Mutating a minibinder against a Vibrio cholerae BrxA family protein

Target, a BrxA family protein from Vibrio cholerae (possibly one domain of it): IHQDHELLIKKIYLSDAPLIDKKFCFLWHLCLNNRLFREVTTQVFSKVYFTGRAQISQDDIIAFLKDKMSSEGPDFPQWSEDTLYRVATKYLSLMTKFDFVTVGRGKSFNHIRPTPEALVLFVYFSNLFSPEIKSIFEHELLPASFIAKEDIQDRFKKLSMKGFFDMSFNGVALNVELTHTYKDICDALYS

Starting minibinder, 64 residues: MKKEKRYEVFKKLLDLLQASFFPGEIGAGNNPNYDPSEEDEEDDKTFMKLMDEIEEALLEEEEE

A model of the two together, with the target as the first chain:
Amino acid sequence: IHQDHELLIKKIYLSDAPLIDKKFCFLWHLCLNNRLFREVTTQVFSKVYFTGRAQISQDDIIAFLKDKMSSEGPDFPQWSEDTLYRVATKYLSLMTKFDFVTVGRGKSFNHIRPTPEALVLFVYFSNLFSPEIKSIFEHELLPASFIAKEDIQDRFKKLSMKGFFDMSFNGVALNVELTHTYKDICDALYS
Amino acid sequence: MKKEKRYEVFKKLLDLLQASFFPGEIGAGNNPNYDPSEEDEEDDKTFMKLMDEIEEALLEEEEE
Repeated sequence: IHQDHELLIKKIYLSDAPLIDKKFCFLWHLCLNNRLFREVTTQVFSKVYFTGRAQISQDDIIAFLKDKMSSEGPDFPQWSEDTLYRVATKYLSLMTKFDFVTVGRGKSFNHIRPTPEALVLFVYFSNLFSPEIKSIFEHELLPASFIAKEDIQDRFKKLSMKGFFDMSFNGVALNVELTHTYKDICDALYS
Repeated sequence: MKKEKRYEVFKKLLDLLQASFFPGEIGAGNNPNYDPSEEDEEDDKTFMKLMDEIEEALLEEEEE
């Protein structure tokens, strides 16, 4: 785990950020640290959410993992059905504890909309994950922002006007440059 | 002081959760001989306890 990443998550935990902002940041922290968690979040959870379905199930996650097991090379683990079910169940339990889905057997989506402050932090987490990728449209984490595709440019333009990052758009790429350090950004947002 | 101690507890629990229940890179570092059926009941109890402790650490800040 990158030292700046550890500093940022500690600063967020200790800050006066509302609980909902902290929960989004812990989601993004997990996505940075764990490829399985990241890929399930970006390629299953967010994808199902934006299809307009009311619910997600273990089967949605299991289907994704099975596809990976069949399409990856011979060194990829061949997990049993029980293992796939347990991973999917634990993932959804974590998402329930973070209030992204309802408690109970039917995992119904809650309304998932990060605050402006949380989205600024999303930009900083994205830069930590892939500092060489300047375009937010190309970031692997983008689906975990829970911004509808048609709203991405407008939402980030409005956020950049707050002065926590600079943004430029050339018709294709939406480029981002941070204006604060990872040490300072949380204090700037929540002081 | 109390808040920084709670962060240390929270971070340890979160790291343990990742290591125990979400194997690292897909297709890398995973143990192909891992058999969760040997730990099914123990794992479930540990996971639920861990999730409850993580939630407790988060919610204590809402009361202030």

The site is mostly helical. It includes a largely nonpolar surface formed by target Y13, L19, F26, L30 and L94, and a basic stretch carrying target R86, K90 and K97. The binder has two helices joined by a long loop. Helix 1 runs past target E6, Y13 and L30, the loop lies against target R35, L36 and W79, and helix 2 passes from the basic stretch to target F26 and L19.

Structures and outcomes here are computed, not measured: each effect comes from comparing how predicted interfaces score. Each trial mutates the baseline, the best design so far, and changes two residues at once, so neither mutation can take sole credit or blame. Residues belong to the binder unless marked as the target's.

Trial 1. D40E with L58P scores below the starting design, which remains the baseline. Both positions are in helix 2, where D40 forms a salt bridge with target R86 and L58 rests on target L19 and F26. The variant cannot be placed reliably, so its contacts are unknown. Proline lacks the backbone NH that a helix uses for hydrogen bonding and may unsettle this one.

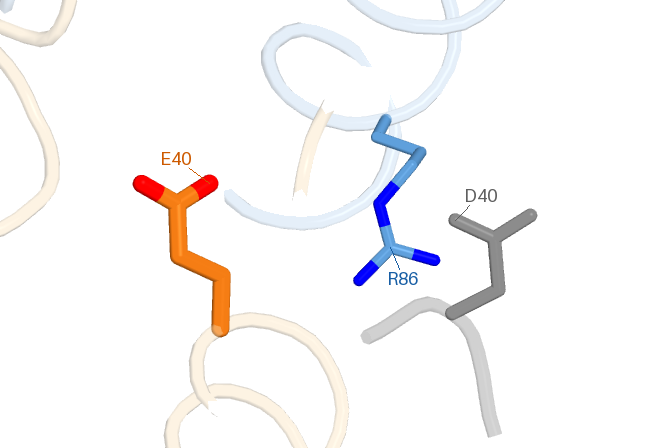
D40E near target R86, with the variant laid onto the earlier pose; old side chains are gray, new ones orange and target residues blue. In every panel, a dashed line is a polar contact in that particular model; only those that persist from model to model count as bonds in the text.

Trial 2. E55F with A57L is a predicted gain and becomes the baseline. In helix 2, E55 gives up a salt bridge to target K97, and the new ring sits among target K23, L94, K97 and F98. L57 only grazes target Y13, to which A57 makes a backbone hydrogen bond. The pose shifts as well, but covering nonpolar surface with F55, including the lysines' carbon chains, is a plausible source of the gain.

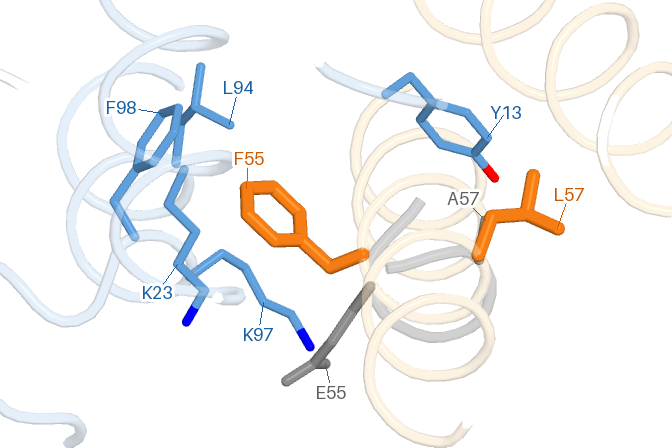
E55F and A57L with target Y13, K23, L94, K97 and F98.

Trial 3. F22L with L58Q is disfavored by the calculation and is dropped. In the loop, F22 leans on target N34, while L22 makes a backbone hydrogen bond there and meets target F37 and K90. In a shifted pose, Q58 leaves target Y13 and F26 and hydrogen-bonds to target K22 and the backbone of target A17. These polar bonds may be poor compensation for leaving two aromatic rings.

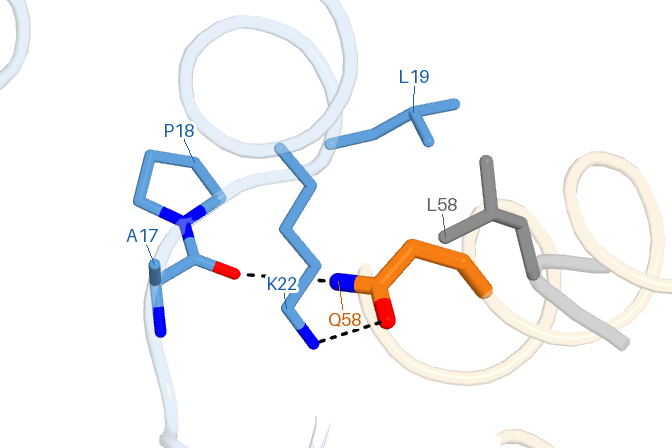
L58Q with target A17, P18, L19 and K22, the old binder laid onto the new pose.

Trial 4. F47Y with L58Y is expected to give a weaker binder, so the baseline stands. In helix 2, F47 lies against target K90, which Y47 only brushes. Y58 keeps target Y13 and L19 but exchanges target F26 for K22 as the pose moves. Both mutations bring in a hydroxyl, which may be awkward where the previous side chain packs through carbon alone.

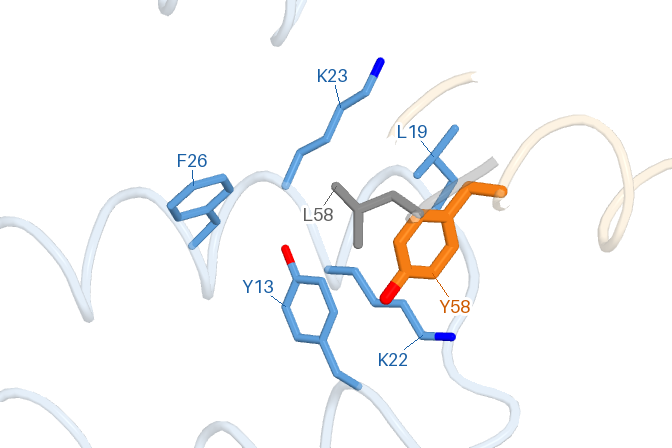
L58Y with target Y13, L19, K22, K23 and F26.

Trial 5. Q18F with L58F scores above the baseline, and both mutations are carried forward. In helix 1, F18 stays on target L30 and replaces a backbone hydrogen bond to target N34 with packing. F58 keeps target Y13 and F26, leaves target L19 and adds target I9 and K22. The pose shifts, and R6 gains a hydrogen bond to target Y13. A large, wholly nonpolar ring seems to suit the aromatic surroundings of position 58.

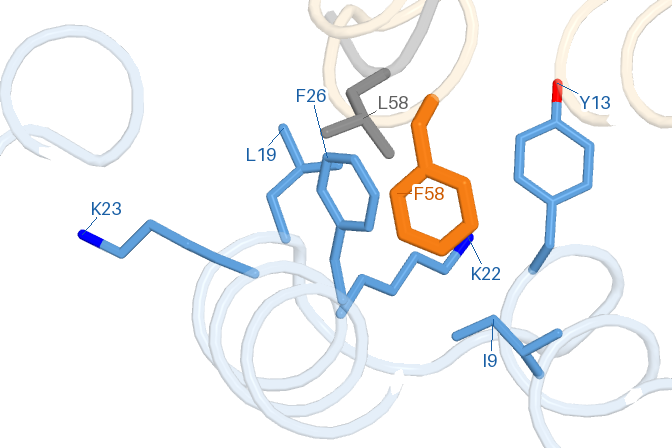
L58F with target I9, Y13, L19, K22, K23 and F26.

Trial 6. F18A with F21A is a large predicted loss and is discarded. A18 makes a backbone hydrogen bond to target N34 but loses the ring's packing against target L30 and N34. Position 21, also in helix 1, has only slight contact with target K90 either way. The contacts therefore point to F18, although F21 could matter by supporting the binder's own shape.

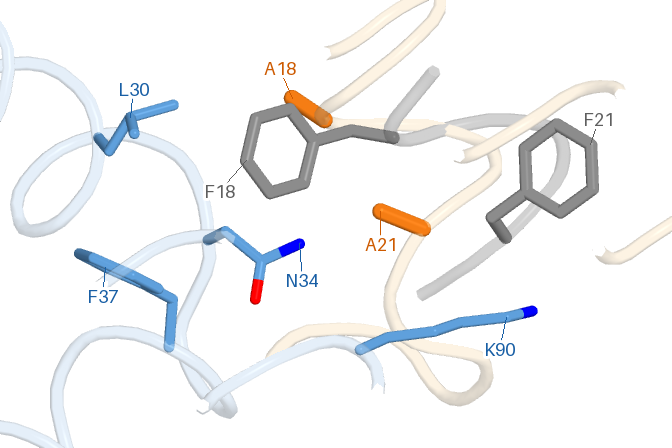
F18A and F21A with target L30, N34, F37 and K90.

Trial 7. E25V with M51F scores about level with the baseline and is not adopted. In the loop, V25 trades a faint contact with target R35 for packing against target L36 and F76. In helix 2, F51 keeps target L94 and K97 and reaches target F26 in place of S93. Meanwhile F55 loses target L94, so the extra ring may just redistribute the packing.

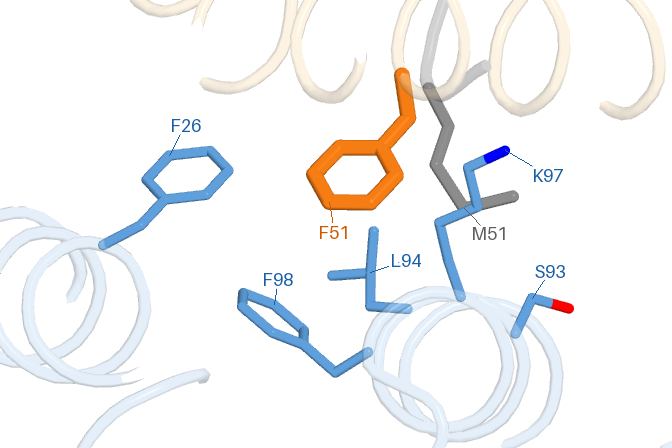
M51F with target F26, S93, L94, K97 and F98.

Trial 8. K11M with L57E is less likely to bind, by the model, and is set aside. K11 in helix 1 lies against target E6, whereas M11 only skims target H29. E57 loses the backbone hydrogen bond that L57 now makes to target Y13 and finds no lasting partner. Removing a positive charge beside acidic target E6 plausibly contributes, and Y7 also loses its hydrogen bond to that residue.

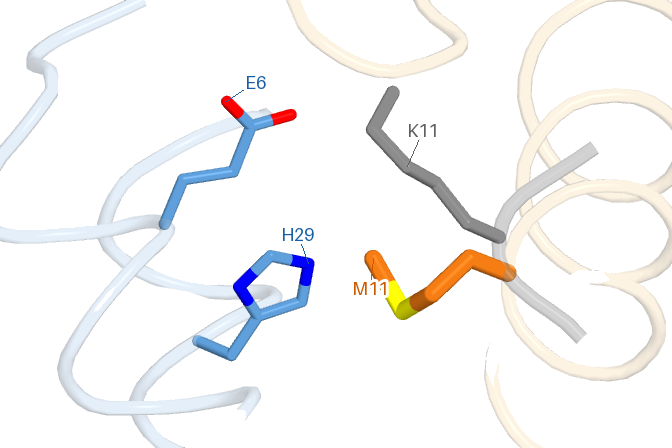
K11M with target E6 and H29.

Trial 9. Y7F with P36Y is favored by the calculation and becomes the baseline. In helix 1, F7 retains target I9, K10 and Y13, and packs against target E6 where the tyrosine makes a hydrogen bond. In the loop, position 36 moves from target W79 and T83 to target D82 and R86. The hydroxyl at 7 appears dispensable, and a tyrosine at 36 offers a flat face that may suit an arginine.

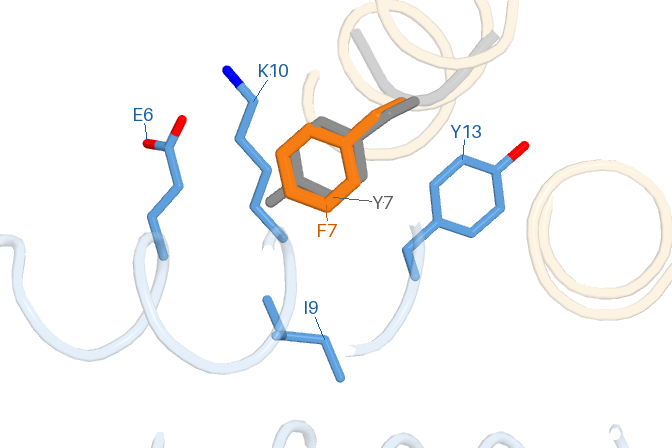
Y7F with target E6, I9, K10 and Y13.

Trial 10. E8D with K11L scores below the baseline and is dropped. In helix 1, E8 forms a salt bridge with target K10, despite the like charge of nearby target E6; the shorter D8 holds no consistent contact. L11 still touches target E6 but cannot keep the lysine's salt bridge. Losing these charge pairs probably outweighs any relief from repulsion.

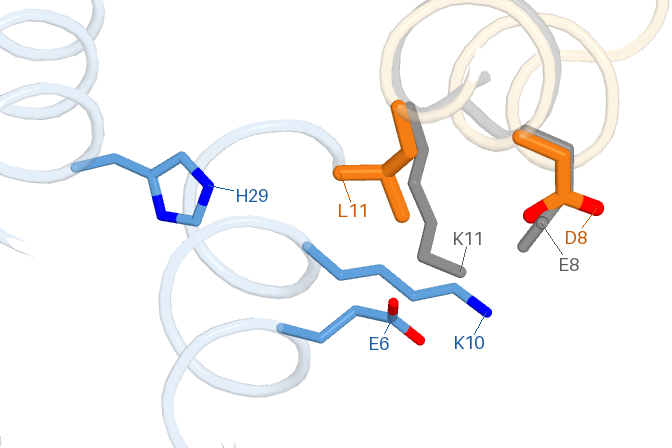
K11L and E8D with target E6, K10 and H29.

Trial 11. N30V with D35E gives a predicted loss, leaving the baseline unchanged. Both are loop mutations: position 30 moves from target W79 to Q78, and E35 brushes target D82 where D35 has no regular partner. Elsewhere F22 loses target K90 and Y91, while F21 gains packing against them but loses a backbone hydrogen bond. These mixed changes offer no clear explanation.

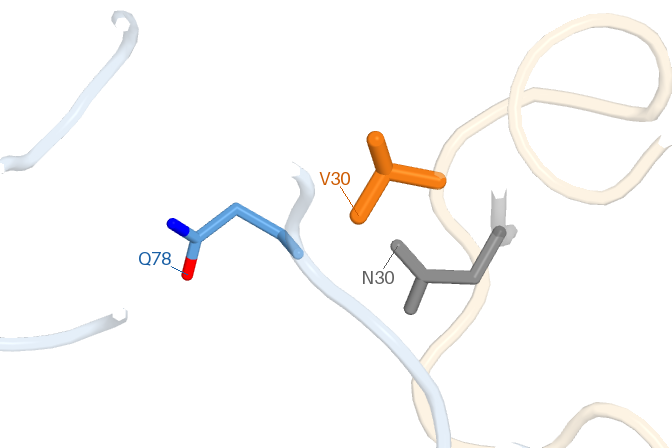
N30V with target Q78, the old binder laid onto the new pose.

Trial 12. A28L with D44N is expected to bind more weakly and is not kept. In the loop, L28 loses only the alanine's light touch on target W79. In helix 2, D44 forms salt bridges with target R86 and K90, while N44 hardly reaches the lysine. Asparagine is close to aspartate in size, which suggests that the charge matters. I26 also comes away from target L65, K68 and M69.

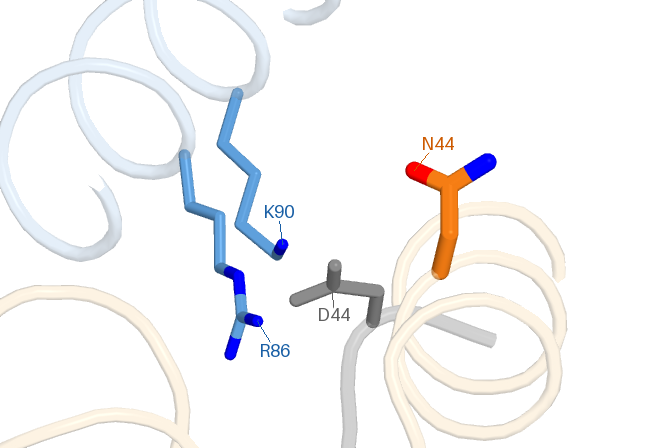
D44N with target R86 and K90.

Trial 13. L59E with E61A is disfavored by the calculation, and the baseline holds. Near the end of helix 2, L59 rests on target K22 and K23. E59 pairs with neither lysine and merely grazes target L19, while position 61 in the tail moves from target L19 to Y13. The lysines seem to serve here as a packing surface, so an opposite charge is no automatic advantage.

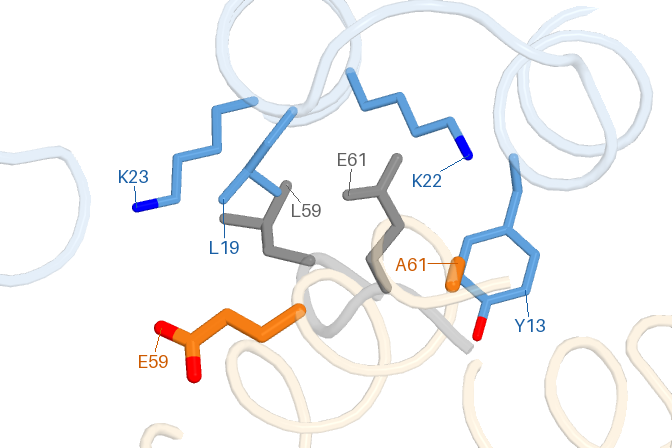
L59E and E61A with target Y13, L19, K22 and K23.

Trial 14. N30V with E62T is, by the model, less likely to bind and is discarded. V30 loses the asparagine's contact with target W79, and position 62 has no stable contact before or after. Backbone hydrogen bonds from F21 to target K90 and from P23 to target N34 also disappear. Together with trial 11, this hints that valine at 30 disturbs how the loop sits.

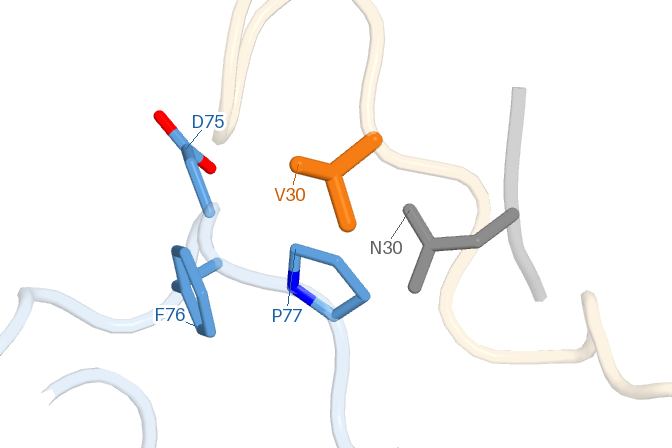
N30V with target D75, F76 and P77, the old binder laid onto the new pose.

Trial 15. F58Y with E61D scores below the baseline and is set aside. Y58 keeps the packing against target I9, Y13, K22 and F26 and adds a hydrogen bond to the backbone of target K22. The shorter D61 loses target L19. That lost contact may be responsible, or burying the hydroxyl may cost more than its new bond returns.

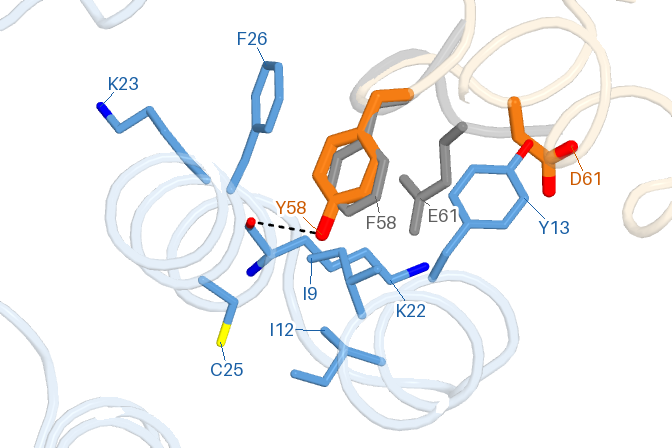
F58Y and E61D with target residues including I9, Y13, K22 and F26.

Trial 16. E8Y with F58Q is expected to be a much weaker binder and is dropped. Y8 loses the salt bridge to target K10 without gaining a partner. Q58 leaves target I9, Y13 and F26 and, as in trial 3, hydrogen-bonds to target K22 and the backbone of target A17 in a shifted pose. The repeated pattern suggests that these bonds cannot replace nonpolar packing at 58.

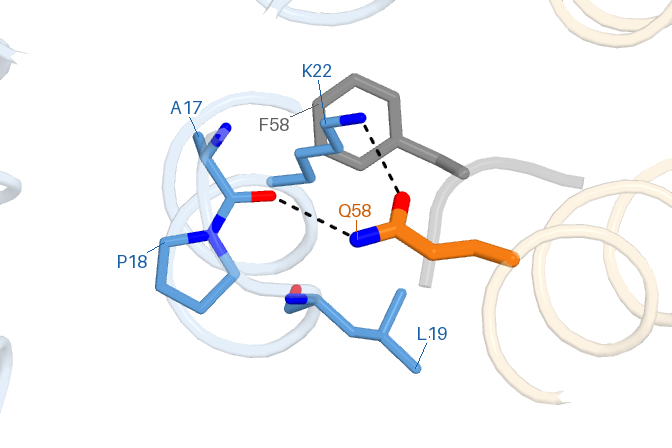
F58Q with target A17, P18, L19 and K22, the old binder laid onto the new pose.

Trial 17. P32M with F55M scores far below the baseline and is not kept. In the loop, M32 loosens the proline's contact with target P77, and P23 loses target L36 and its backbone hydrogen bond to target N34. M55 keeps target F26, K97 and F98 but misses target L94. Replacing two rigid side chains with flexible ones may loosen both regions, though the modest contact changes do not fully explain the size of the loss.

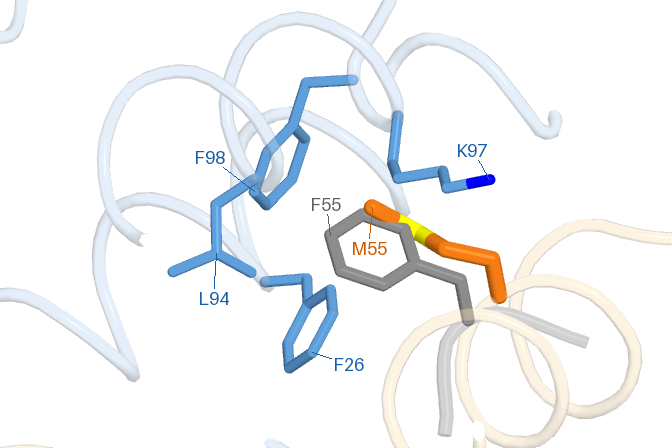
F55M with target F26, L94, K97 and F98.

Trial 18. A28N with D44K is a predicted loss, and the baseline stays. N28 gives up a faint contact with target W79. K44 loses the salt bridges to target R86 and K90, which presumably repel it, although E39 picks up a bridge to target K90. G24 also loses its backbone pairing with target R35 and L36. Like trial 12, this suggests a preference for negative charge at 44.

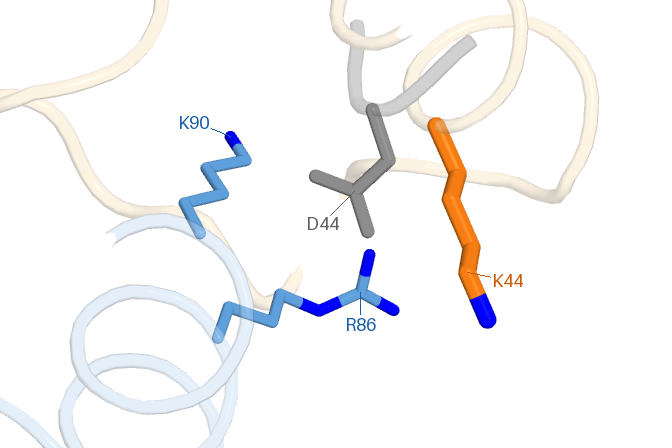
D44K with target R86 and K90.

The best design overall comes from trial 9. It carries Y7F, Q18F, P36Y, E55F, A57L and L58F, scores far above the start, and has a confidently predicted interface.

Final minibinder: MKKEKRFEVFKKLLDLLFASFFPGEIGAGNNPNYDYSEEDEEDDKTFMKLMDEIFELFLEEEEE

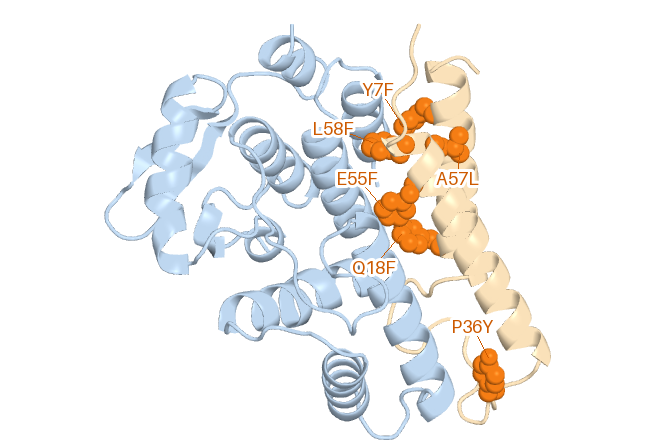
The final complex, with the target pale blue, the binder pale orange and side chains that differ from the start as orange spheres.

Against this target, the predictions favor an aromatic core flanked by matched charges, with each position's role inferred from paired mutations. On helix 2, they favor phenylalanine at 55, against target F26, L94, K97 and F98, and at 58, against target I9, Y13, K22 and F26, with leucine at 59 along target K22 and K23. On helix 1, they favor phenylalanine at 18 over target L30 and N34, and at 7 beside target I9 and Y13. The charges worth keeping are D44 for target R86 and K90, K11 for target E6, and E8 for target K10. In the loop, the favored design has Y36 on target D82 and R86, retains N30 and P32, and bonds through the P23 and G24 backbone to target N34, R35 and L36.

The predictions disfavor variants with proline or a polar group at 58, even a tyrosine hydroxyl that finds a hydrogen bond. They also disfavor those with methionines at 32 and 55, alanines at 18 and 21, valine at 30, glutamate at 59, or broken charge pairs at 8, 11 and 44. Extra nonpolar bulk does not always help, as V25 with F51 brings no predicted gain.